User: What is the target, and where does the binder sit?

Model: It is a Streptomyces transcriptional regulator with an XRE-family helix-turn-helix domain, possibly only part of the full protein. The site spans a helical surface, nearby loops and an exposed strand.

User: The target sequence is MADNVRRLRTARGMSLRALAAELKEIGHPLSSDALNKIENGRTPAPGTEEPKQVRRVDVDELMALAQALRVSPMSLLLPWTETPNTPAEVTAAGTVEARAAWEWANGQKPLTVWNEEDRYGELLRFRVDSTPAWARTVLDDRYNEMLTASVTKLAKFGGQGRMDISRDGISVYDTEGRLVERTEWTAKQVKAEE

The starting binder, a nanobody, is QVQLVESGGGLVQAGGSLRLSCTASGRTLNTIMTAWFRQAPGKEREFLATVFDGSDYTYYMDSVKGRFTISRDKGKNTVYLQMDSLKPEDTAVYYCTAVLYGDPSEVYWGQGTQVTVSS

Predicted complex (target, then binder):
């Protein structure tokens, strides 16, 4: 984060005081001293051998910084690298490729597949859990086939009803709220559509 | 509340063509998918074709693949079913259905339009 804040601020020709003024204008003030500690860390107390520590950024400060710098919060959080295979640290995940971090944060792919035999199921659950239905712009043919099959099953029970699309799969309910069918996410090969 | 209205059904000779329309009431058709089904007398509703929002992915049952084409006009909140090379076996009431975005997603159906294909 520290490197991204510095890079984006300097790319816009902004001093720390200019960034502090912008944050104050949008109603989320951080002093130029606080911003310096975010970028460069806090100087250890005299007479100690402690390393410099960067000032932590909370979520509200992250959102405000992103607005002030005119970028997505992801541009502050994620590794900014020249190539997609550059190693980068992700909290609690260790070292991953920069592409993997970005695809994970975009809700496209999980960082880890826990069961290789259920790879497509894990992918679909991750996408469903990571994005609201209206924001899911990158779904595969398996999701579309399962949704079609669920509507077809509902048609056999009168056609009216509701669908719950969740990490557990697709659940279809009739107009009385009774469960008609539940289909769990599964890994299956789609051969007809190369 | 959303209402779906089918139109374009009627009587046609075998080998002829019809274009069905499904129009949603309201200004924005916020659907995950729209599909066409049909029901012949004494039969269950049969899935025919579907189109998905966003990707424009389409999927067809084998019995109509190559003869029927589903398409979408987002500007008119309308989904079409172009039916070519019609056969007497295609005689049925045709229904459109839509799955709306939501938690949970609601499923709506139109009241249907009759298609009759004469020999």
């Amino acid at each position: 984060m520290a490197d991204n804040v510095r890079r984006l601020r300097t790319a816009r020709g902004m001093s720390l005081r200019a960034l502090a003024a912008e944050l104050k204008e949008i109603g989320h003030p951080l002093s130029s001293d606080a911003l310096n500690k975010i970028e460069n860390g806090r100087t250890p107390a005299p007479g100690t051998e402690e390393p410099k520590q960067v000032r932590r950024v909370d979520v509200d400060e992250l959102m405000a910084l992103a607005q002030a710098l005119r970028v997505s919060p992801m541009s502050l959080l994620l590794p900014w690298t020249e190539t997609p295979n550059t190693p980068a640290e992700v909290t609690a995940a260790g070292t991953v490729e920069a592409r993997a971090a970005w695809e994970w944060a975009n809700g496209q792919k999980p960082l880890t597949v826990w069961n290789e035999e259920d790879r497509y199921g894990e992918l679909l659950r991750f996408r469903v859990d990571s994005t609201p239905a209206w924001a899911r712009t990158v779904l595969d043919d398996r999701y579309n086939e399962m949704l079609t099959a669920s509507v077809t099953k509902l048609a056999k029970f009168g056609g009216q009803g509701r669908m719950d699309i969740s990490r557990d799969g697709i659940s279809v309910y009739d107009t009385e709220g009774r469960l008609v069918e539940r289909t769990e996410w599964t890994a299956k090969q789609v051969k007809a559509e190369e | 509340q959303v209402q779906l209205v089918e139109s374009g059904g009627g009587l046609v000779q075998a080998g002829g063509s019809l274009r069905l329309s499904c129009t949603a009431s309201g200004r924005t058709l916020n659907t995950i998918m729209t599909a066409w089904f049909r029901q012949a007398p004494g039969k269950e509703r049969e899935f025919l074709a579907t189109v998905f929002d966003g990707s424009d992915y389409t999927y067809y049952m084998d019995s109509v693949k190559g003869r029927f084409t589903i398409s979408r006009d987002k500007g008119k909140n309308t989904v079409y079913l172009q039916m070519d090379s019609l056969k007497p076996e295609d005689t049925a009431v045709y229904y459109c259905t839509a799955v709306l975005y939501g938690d949970p997603s609601e499923v709506y159906w139109g009241q249907g339009t009759q298609v009759t294909v004469s020999s």

Model: Numbering is sequential along each chain; every edit is in the binder, and residues above 119 are the target's. All structures and outcomes here are predictions, presumably reasonable guesses rather than measurements.

User: The first trial combines isoleucine 32 to methionine, threonine 50 to asparagine and aspartate 103 to isoleucine. Ile32 grazes the target's Leu147 and Ile165, Thr50 grazes Thr148, and Asp103 has no lasting contact. What happens?

Model: The calculation favors the combination, which becomes the current lead. Asn50 hydrogen-bonds to the target's Asn144, Met32 makes only light contact, and Ile103 has no steady partner. The amide pairing may help, but no edit can be credited individually.

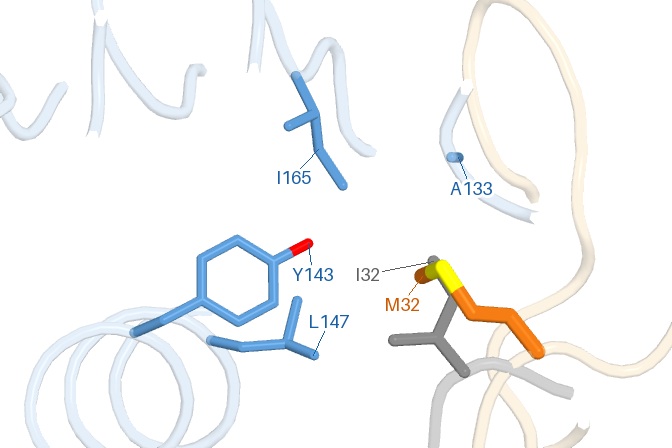
Isoleucine 32 to methionine, with the old side chain gray, the new one orange and the target's Ala133, Leu147 and Ile165 blue. Each close-up shows one of several predicted models, with close polar atoms joined by dashes; some don't hold up in repeat predictions, and the text doesn't count them.

User: What about tyrosine 57 to arginine, in CDR2? Tyr57 lies against Val138 and Asn144 and hydrogen-bonds to Asp141.

Model: It is predicted to be very damaging. Arg57 forms a salt bridge with Asp141, but the pose shifts and Asn50 loses its bond to Asn144. Charge apparently cannot replace the ring's packing.

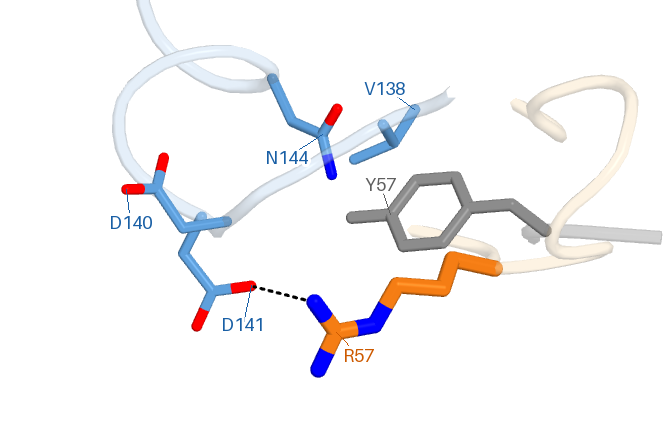
Tyrosine 57 to arginine, near the target's Val138, Asp141 and Asn144.

User: And proline 104 to leucine, in CDR3? Pro104 rests on Arg162 and Asp164 of the target's strand.

Model: That is strongly disfavored, with no reliable binding arrangement emerging. Proline's rigidity may help this version of the loop, though the contacts cannot settle the cause.

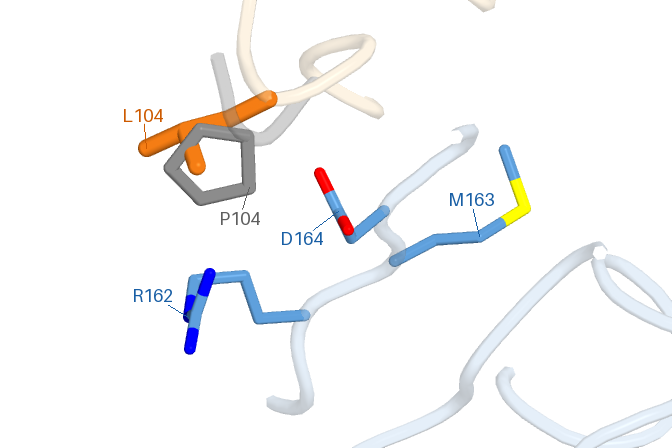
Proline 104 to leucine, beside the target's Arg162, Met163 and Asp164.

User: Phe52 in CDR2 contacts Val138 and Leu147. How does phenylalanine 52 to isoleucine fare?

Model: It is computed to be unfavorable. Ile52 meets Asn144 instead, probably lacking the reach to cover those hydrophobic residues.

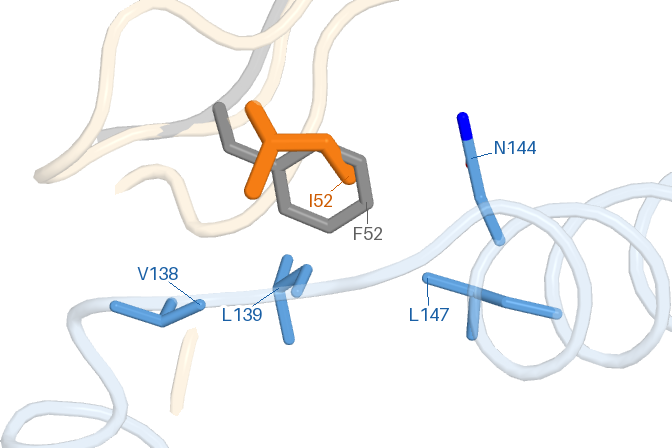
Phenylalanine 52 to isoleucine, with the target's Val138, Asn144 and Leu147.

User: What of serine 105 to aspartate? Ser105 makes a main-chain hydrogen bond with the target's Met163.

Model: Predicted to be advantageous, it joins the current lead. Asp105 keeps that bond and also packs against Met163, while the binder's Tyr59 gains a hydrogen bond to Glu145. The benefit may therefore be spread across the interface.

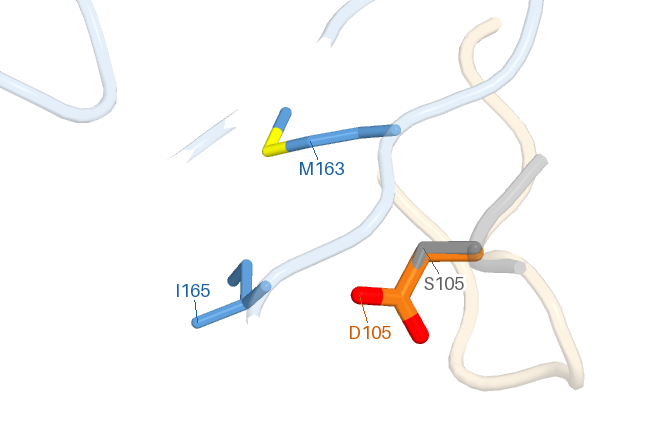
Serine 105 to aspartate, near the target's Met163 and Ile165.

User: Now methionine 33 to glutamine, aspartate 105 to serine and glutamate 106 to arginine. Met33 brushes Thr148 and Val151, Asp105 holds Met163, and Glu106 forms a salt bridge with Arg162.

Model: The calculation heavily disfavors this set and finds no convincing pose. It undoes the previous gain and alters both polarity and charge, so the blame cannot be divided from this trial.

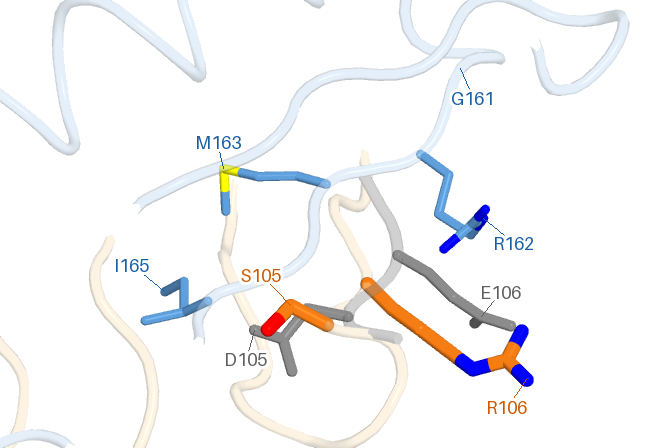
Aspartate 105 to serine and glutamate 106 to arginine, beside the target's Arg162 and Met163.

User: And glutamate 106 to arginine alone, replacing the partner of Arg162?

Model: It too is computed to be highly unfavorable, leaving the binder without a dependable placement. Repulsion between the arginines is a likely cause, and this edit could suffice to explain the preceding result.

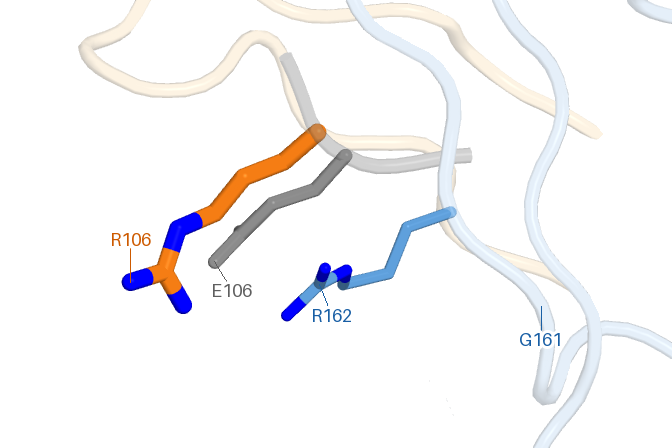
Glutamate 106 to arginine, near the target's Gly161 and Arg162.

User: What does phenylalanine 52 to tryptophan do, where the ring covers Val138 and Leu147?

Model: It is favored by the calculation and enters the current lead. Trp52 keeps both contacts, reaches Tyr143 and hydrogen-bonds to Asn144. A broader ring with an NH donor seems to suit this greasy patch and its polar edge.

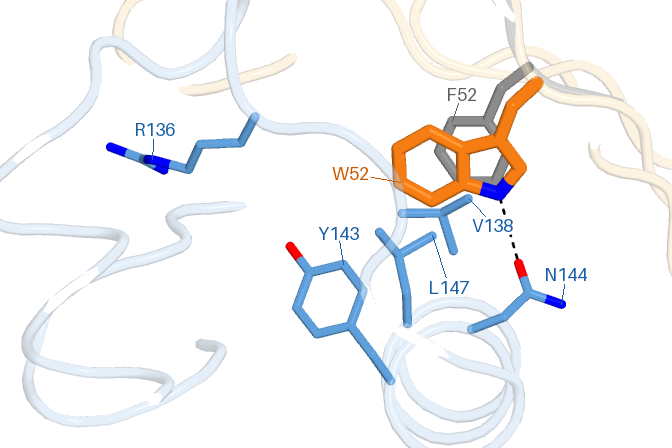
Phenylalanine 52 to tryptophan, among the target's Val138, Tyr143, Asn144 and Leu147.

User: Next come asparagine 50 to lysine, aspartate 105 to valine and glutamate 106 to threonine. Asn50 bonds to Asn144, Asp105 to Met163, and Glu106 now only skims Gly161.

Model: Together they are predicted to be severely damaging, and no trustworthy complex forms. Lysine may crowd the helix, or losing the acidic side chains may unsettle CDR3; the trial cannot separate these.

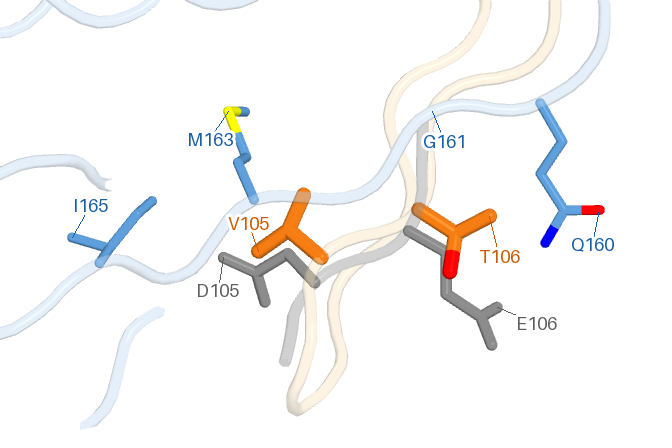
Aspartate 105 to valine and glutamate 106 to threonine, along the target's Gly161 and Met163.

User: Tyr59 in CDR2 lies against Asp141 and Glu145, hydrogen-bonding to the latter. How about tyrosine 59 to asparagine?

Model: The calculation disfavors it. Asn59 only brushes Asn144 and seems too short to reach the acidic pair.

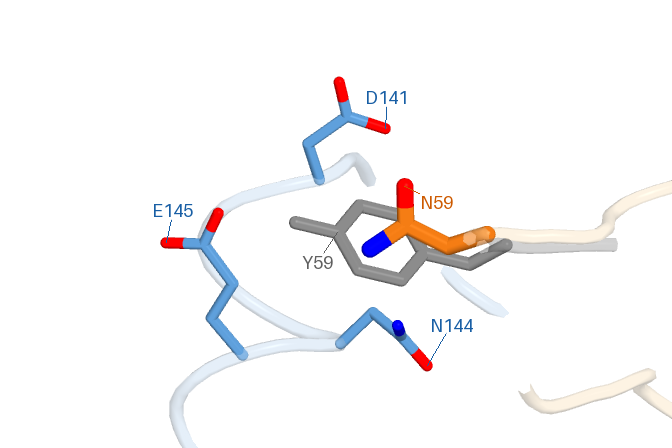
Tyrosine 59 to asparagine, facing the target's Asp141, Asn144 and Glu145.

User: And tyrosine 59 to arginine, against that same pair?

Model: This is also computed to be unfavorable, although Arg59 forms salt bridges with Asp141 and Glu145. The contacts do not explain the loss; perhaps a flexible, charged chain fits less well than a ring.

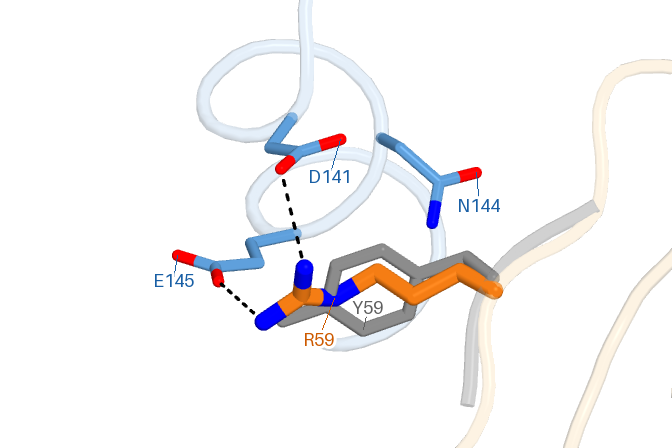
Tyrosine 59 to arginine, facing the target's Asp141 and Glu145.

User: What about proline 104 to leucine in the current lead, with Pro104 still on Arg162 and Asp164?

Model: This time it is predicted to be tolerated, with no real gain, so proline stays. Leu104 keeps both contacts. Asp105 and Trp52, added since the earlier trial, may steady the complex enough to absorb the edit.

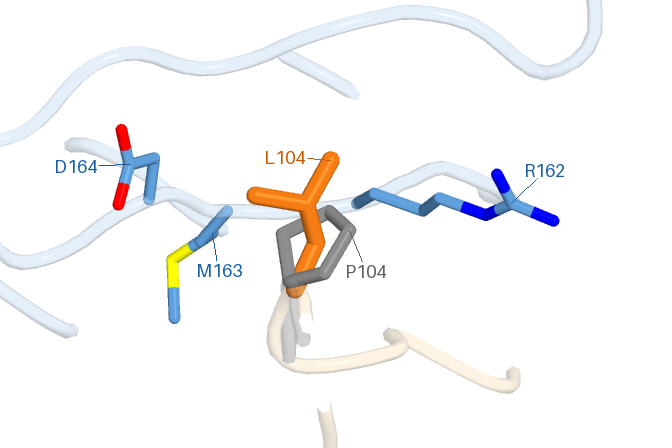
Proline 104 to leucine, against the target's Arg162 and Asp164.

User: Consider valine 99 to methionine, glutamate 106 to glutamine and valine 107 to asparagine. Val99 touches Met163, Glu106 skims Gly161, and Val107 packs against Leu154 and Gly161, whose backbone it bonds to.

Model: The set is disfavored by the calculation. Met99 adds contact with Leu147, Gln106 has no steady partner, and Asn107 keeps only Leu154. The binder's hydrogen bonds to the backbone of Gly159, Gly161 and Met163 vanish. Weakened strand pairing is the likely cost, whichever edit causes it.

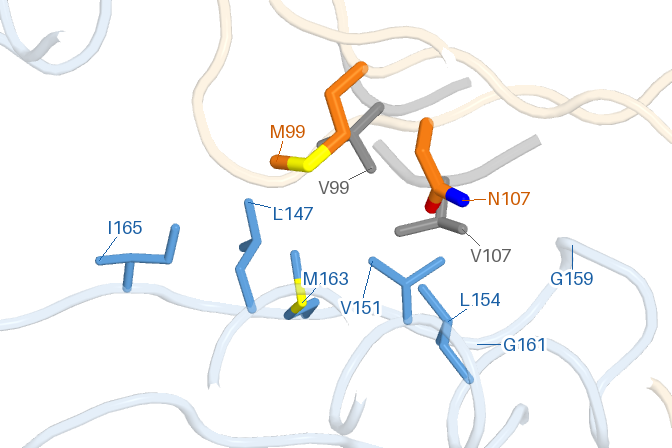
Valine 99 to methionine and valine 107 to asparagine, near the target's Leu147, Leu154, Gly161 and Met163.

User: Tyr108 makes only glancing contact with Gln160. What does tyrosine 108 to phenylalanine do?

Model: It is computed to be neutral and is not kept. Phe108 touches Gln160 just as lightly, suggesting the hydroxyl contributes little.

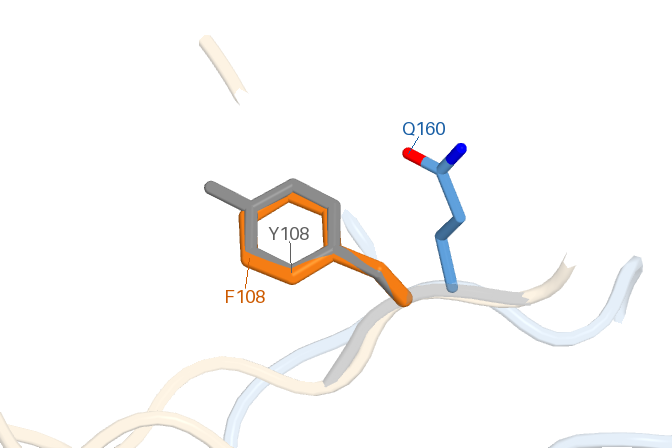
Tyrosine 108 to phenylalanine, beside the target's Gln160.

User: And tyrosine 59 to leucine, replacing the ring on Asp141 and Glu145?

Model: The edit is predicted to be damaging. Leu59 packs against Asn144 and Glu145 but offers no hydrogen bond. Across the replacements, tyrosine's combination of ring and hydroxyl appears to be what suits this spot.

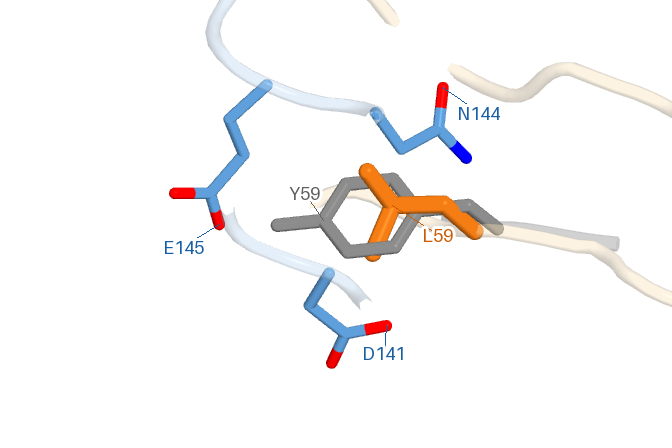
Tyrosine 59 to leucine, with the target's Asp141, Asn144 and Glu145.

User: How does valine 107 to isoleucine fare, given Val107's hold on Leu154 and Gly161?

Model: It is predicted to be tolerated, without displacing the current lead. Ile107 preserves the backbone bond and also reaches Val151 and Met163, while Pro104 loses Asp164. There seems to be room for extra bulk but little reward.

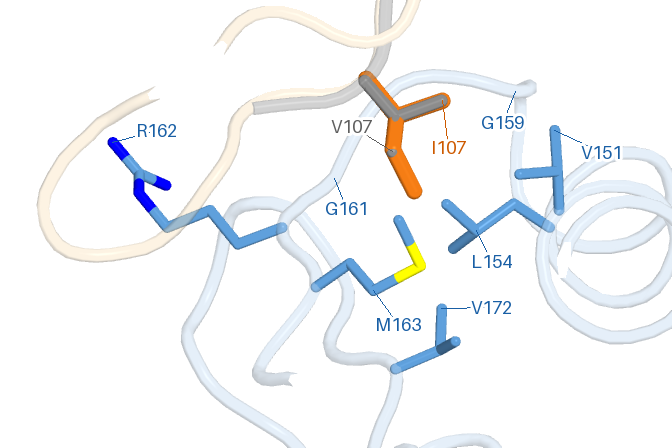
Valine 107 to isoleucine, among the target's Val151, Leu154, Gly161 and Met163.

User: What about asparagine 50 to tyrosine, where Asn50 hydrogen-bonds to Asn144?

Model: The calculation strongly disfavors it, yielding no credible pose. Space against the helix is probably tight, which would also fit the result for the set containing Lys50.

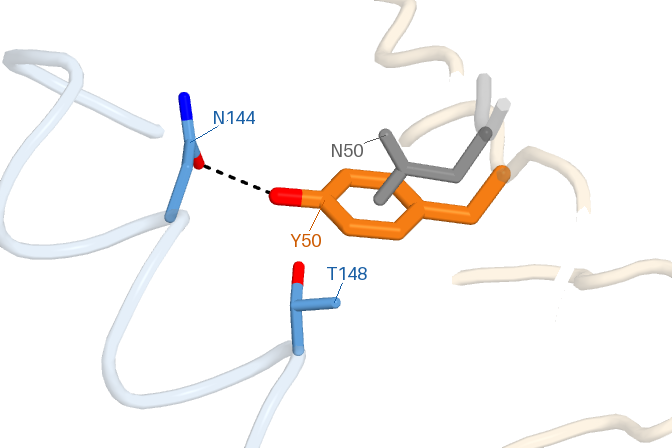
Asparagine 50 to tyrosine, near the target's Asn144 and Thr148.

User: Tyr101 in CDR3 rests on Ala133 and Trp134. What about tyrosine 101 to leucine?

Model: The computed outcome is essentially unchanged, so tyrosine remains. Leu101 moves to Arg136, and the binder's Asn30 and Thr31 take up Trp134. That may offset the loss of Pro104's contacts and Asp105's backbone bond.

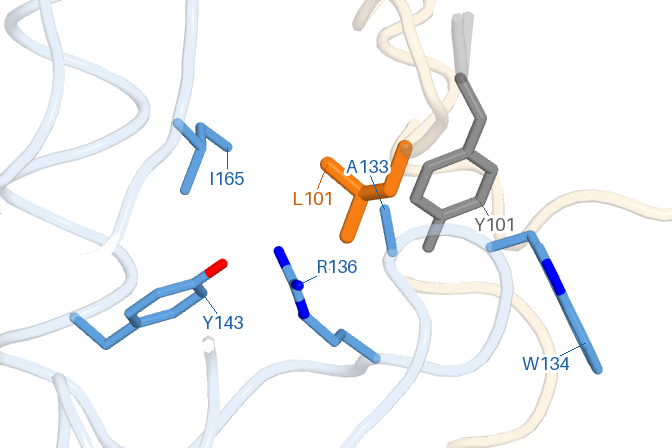
Tyrosine 101 to leucine, with the target's Ala133, Trp134 and Arg136.

User: Which design comes out best?

Model: The one carrying Met32, Asn50, Trp52, Ile103 and Asp105. It is strongly favored over the start by the calculation, with moderate confidence in its interface.

Its sequence is QVQLVESGGGLVQAGGSLRLSCTASGRTLNTMMTAWFRQAPGKEREFLANVWDGSDYTYYMDSVKGRFTISRDKGKNTVYLQMDSLKPEDTAVYYCTAVLYGIPDEVYWGQGTQVTVSS

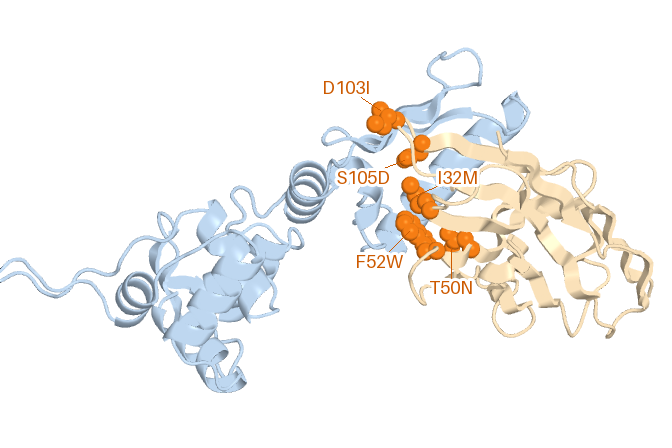
The final complex, with the target pale blue, the binder pale orange and side chains that differ from the start as orange spheres.

User: What does this target want from a binder?

Model: Along the helical surface, the predictions favor aromatic side chains in CDR2: tryptophan at 52 over the target's Val138, Tyr143 and Leu147, and tyrosines at 57 and 59 that both pack and hydrogen-bond at Asp141 and Glu145. A compact polar residue at 50 suits Asn144.

Along the strand, they favor backbone pairing with Met163 and Gly161, with aspartate at binder position 105 and valine or isoleucine at 107. The framework's Phe37, Phe47 and Trp109 cover the target from Thr148 to Gly159, though no trial edits them. Positions 101 and 108 accept the hydrophobic replacements tried, while tolerance at 104 depends on the rest of the design.

The predictions argue against bulk at 50, a smaller aliphatic residue at 52, arginine at 106 near the target's Arg162, and trading either CDR2 tyrosine for a salt bridge.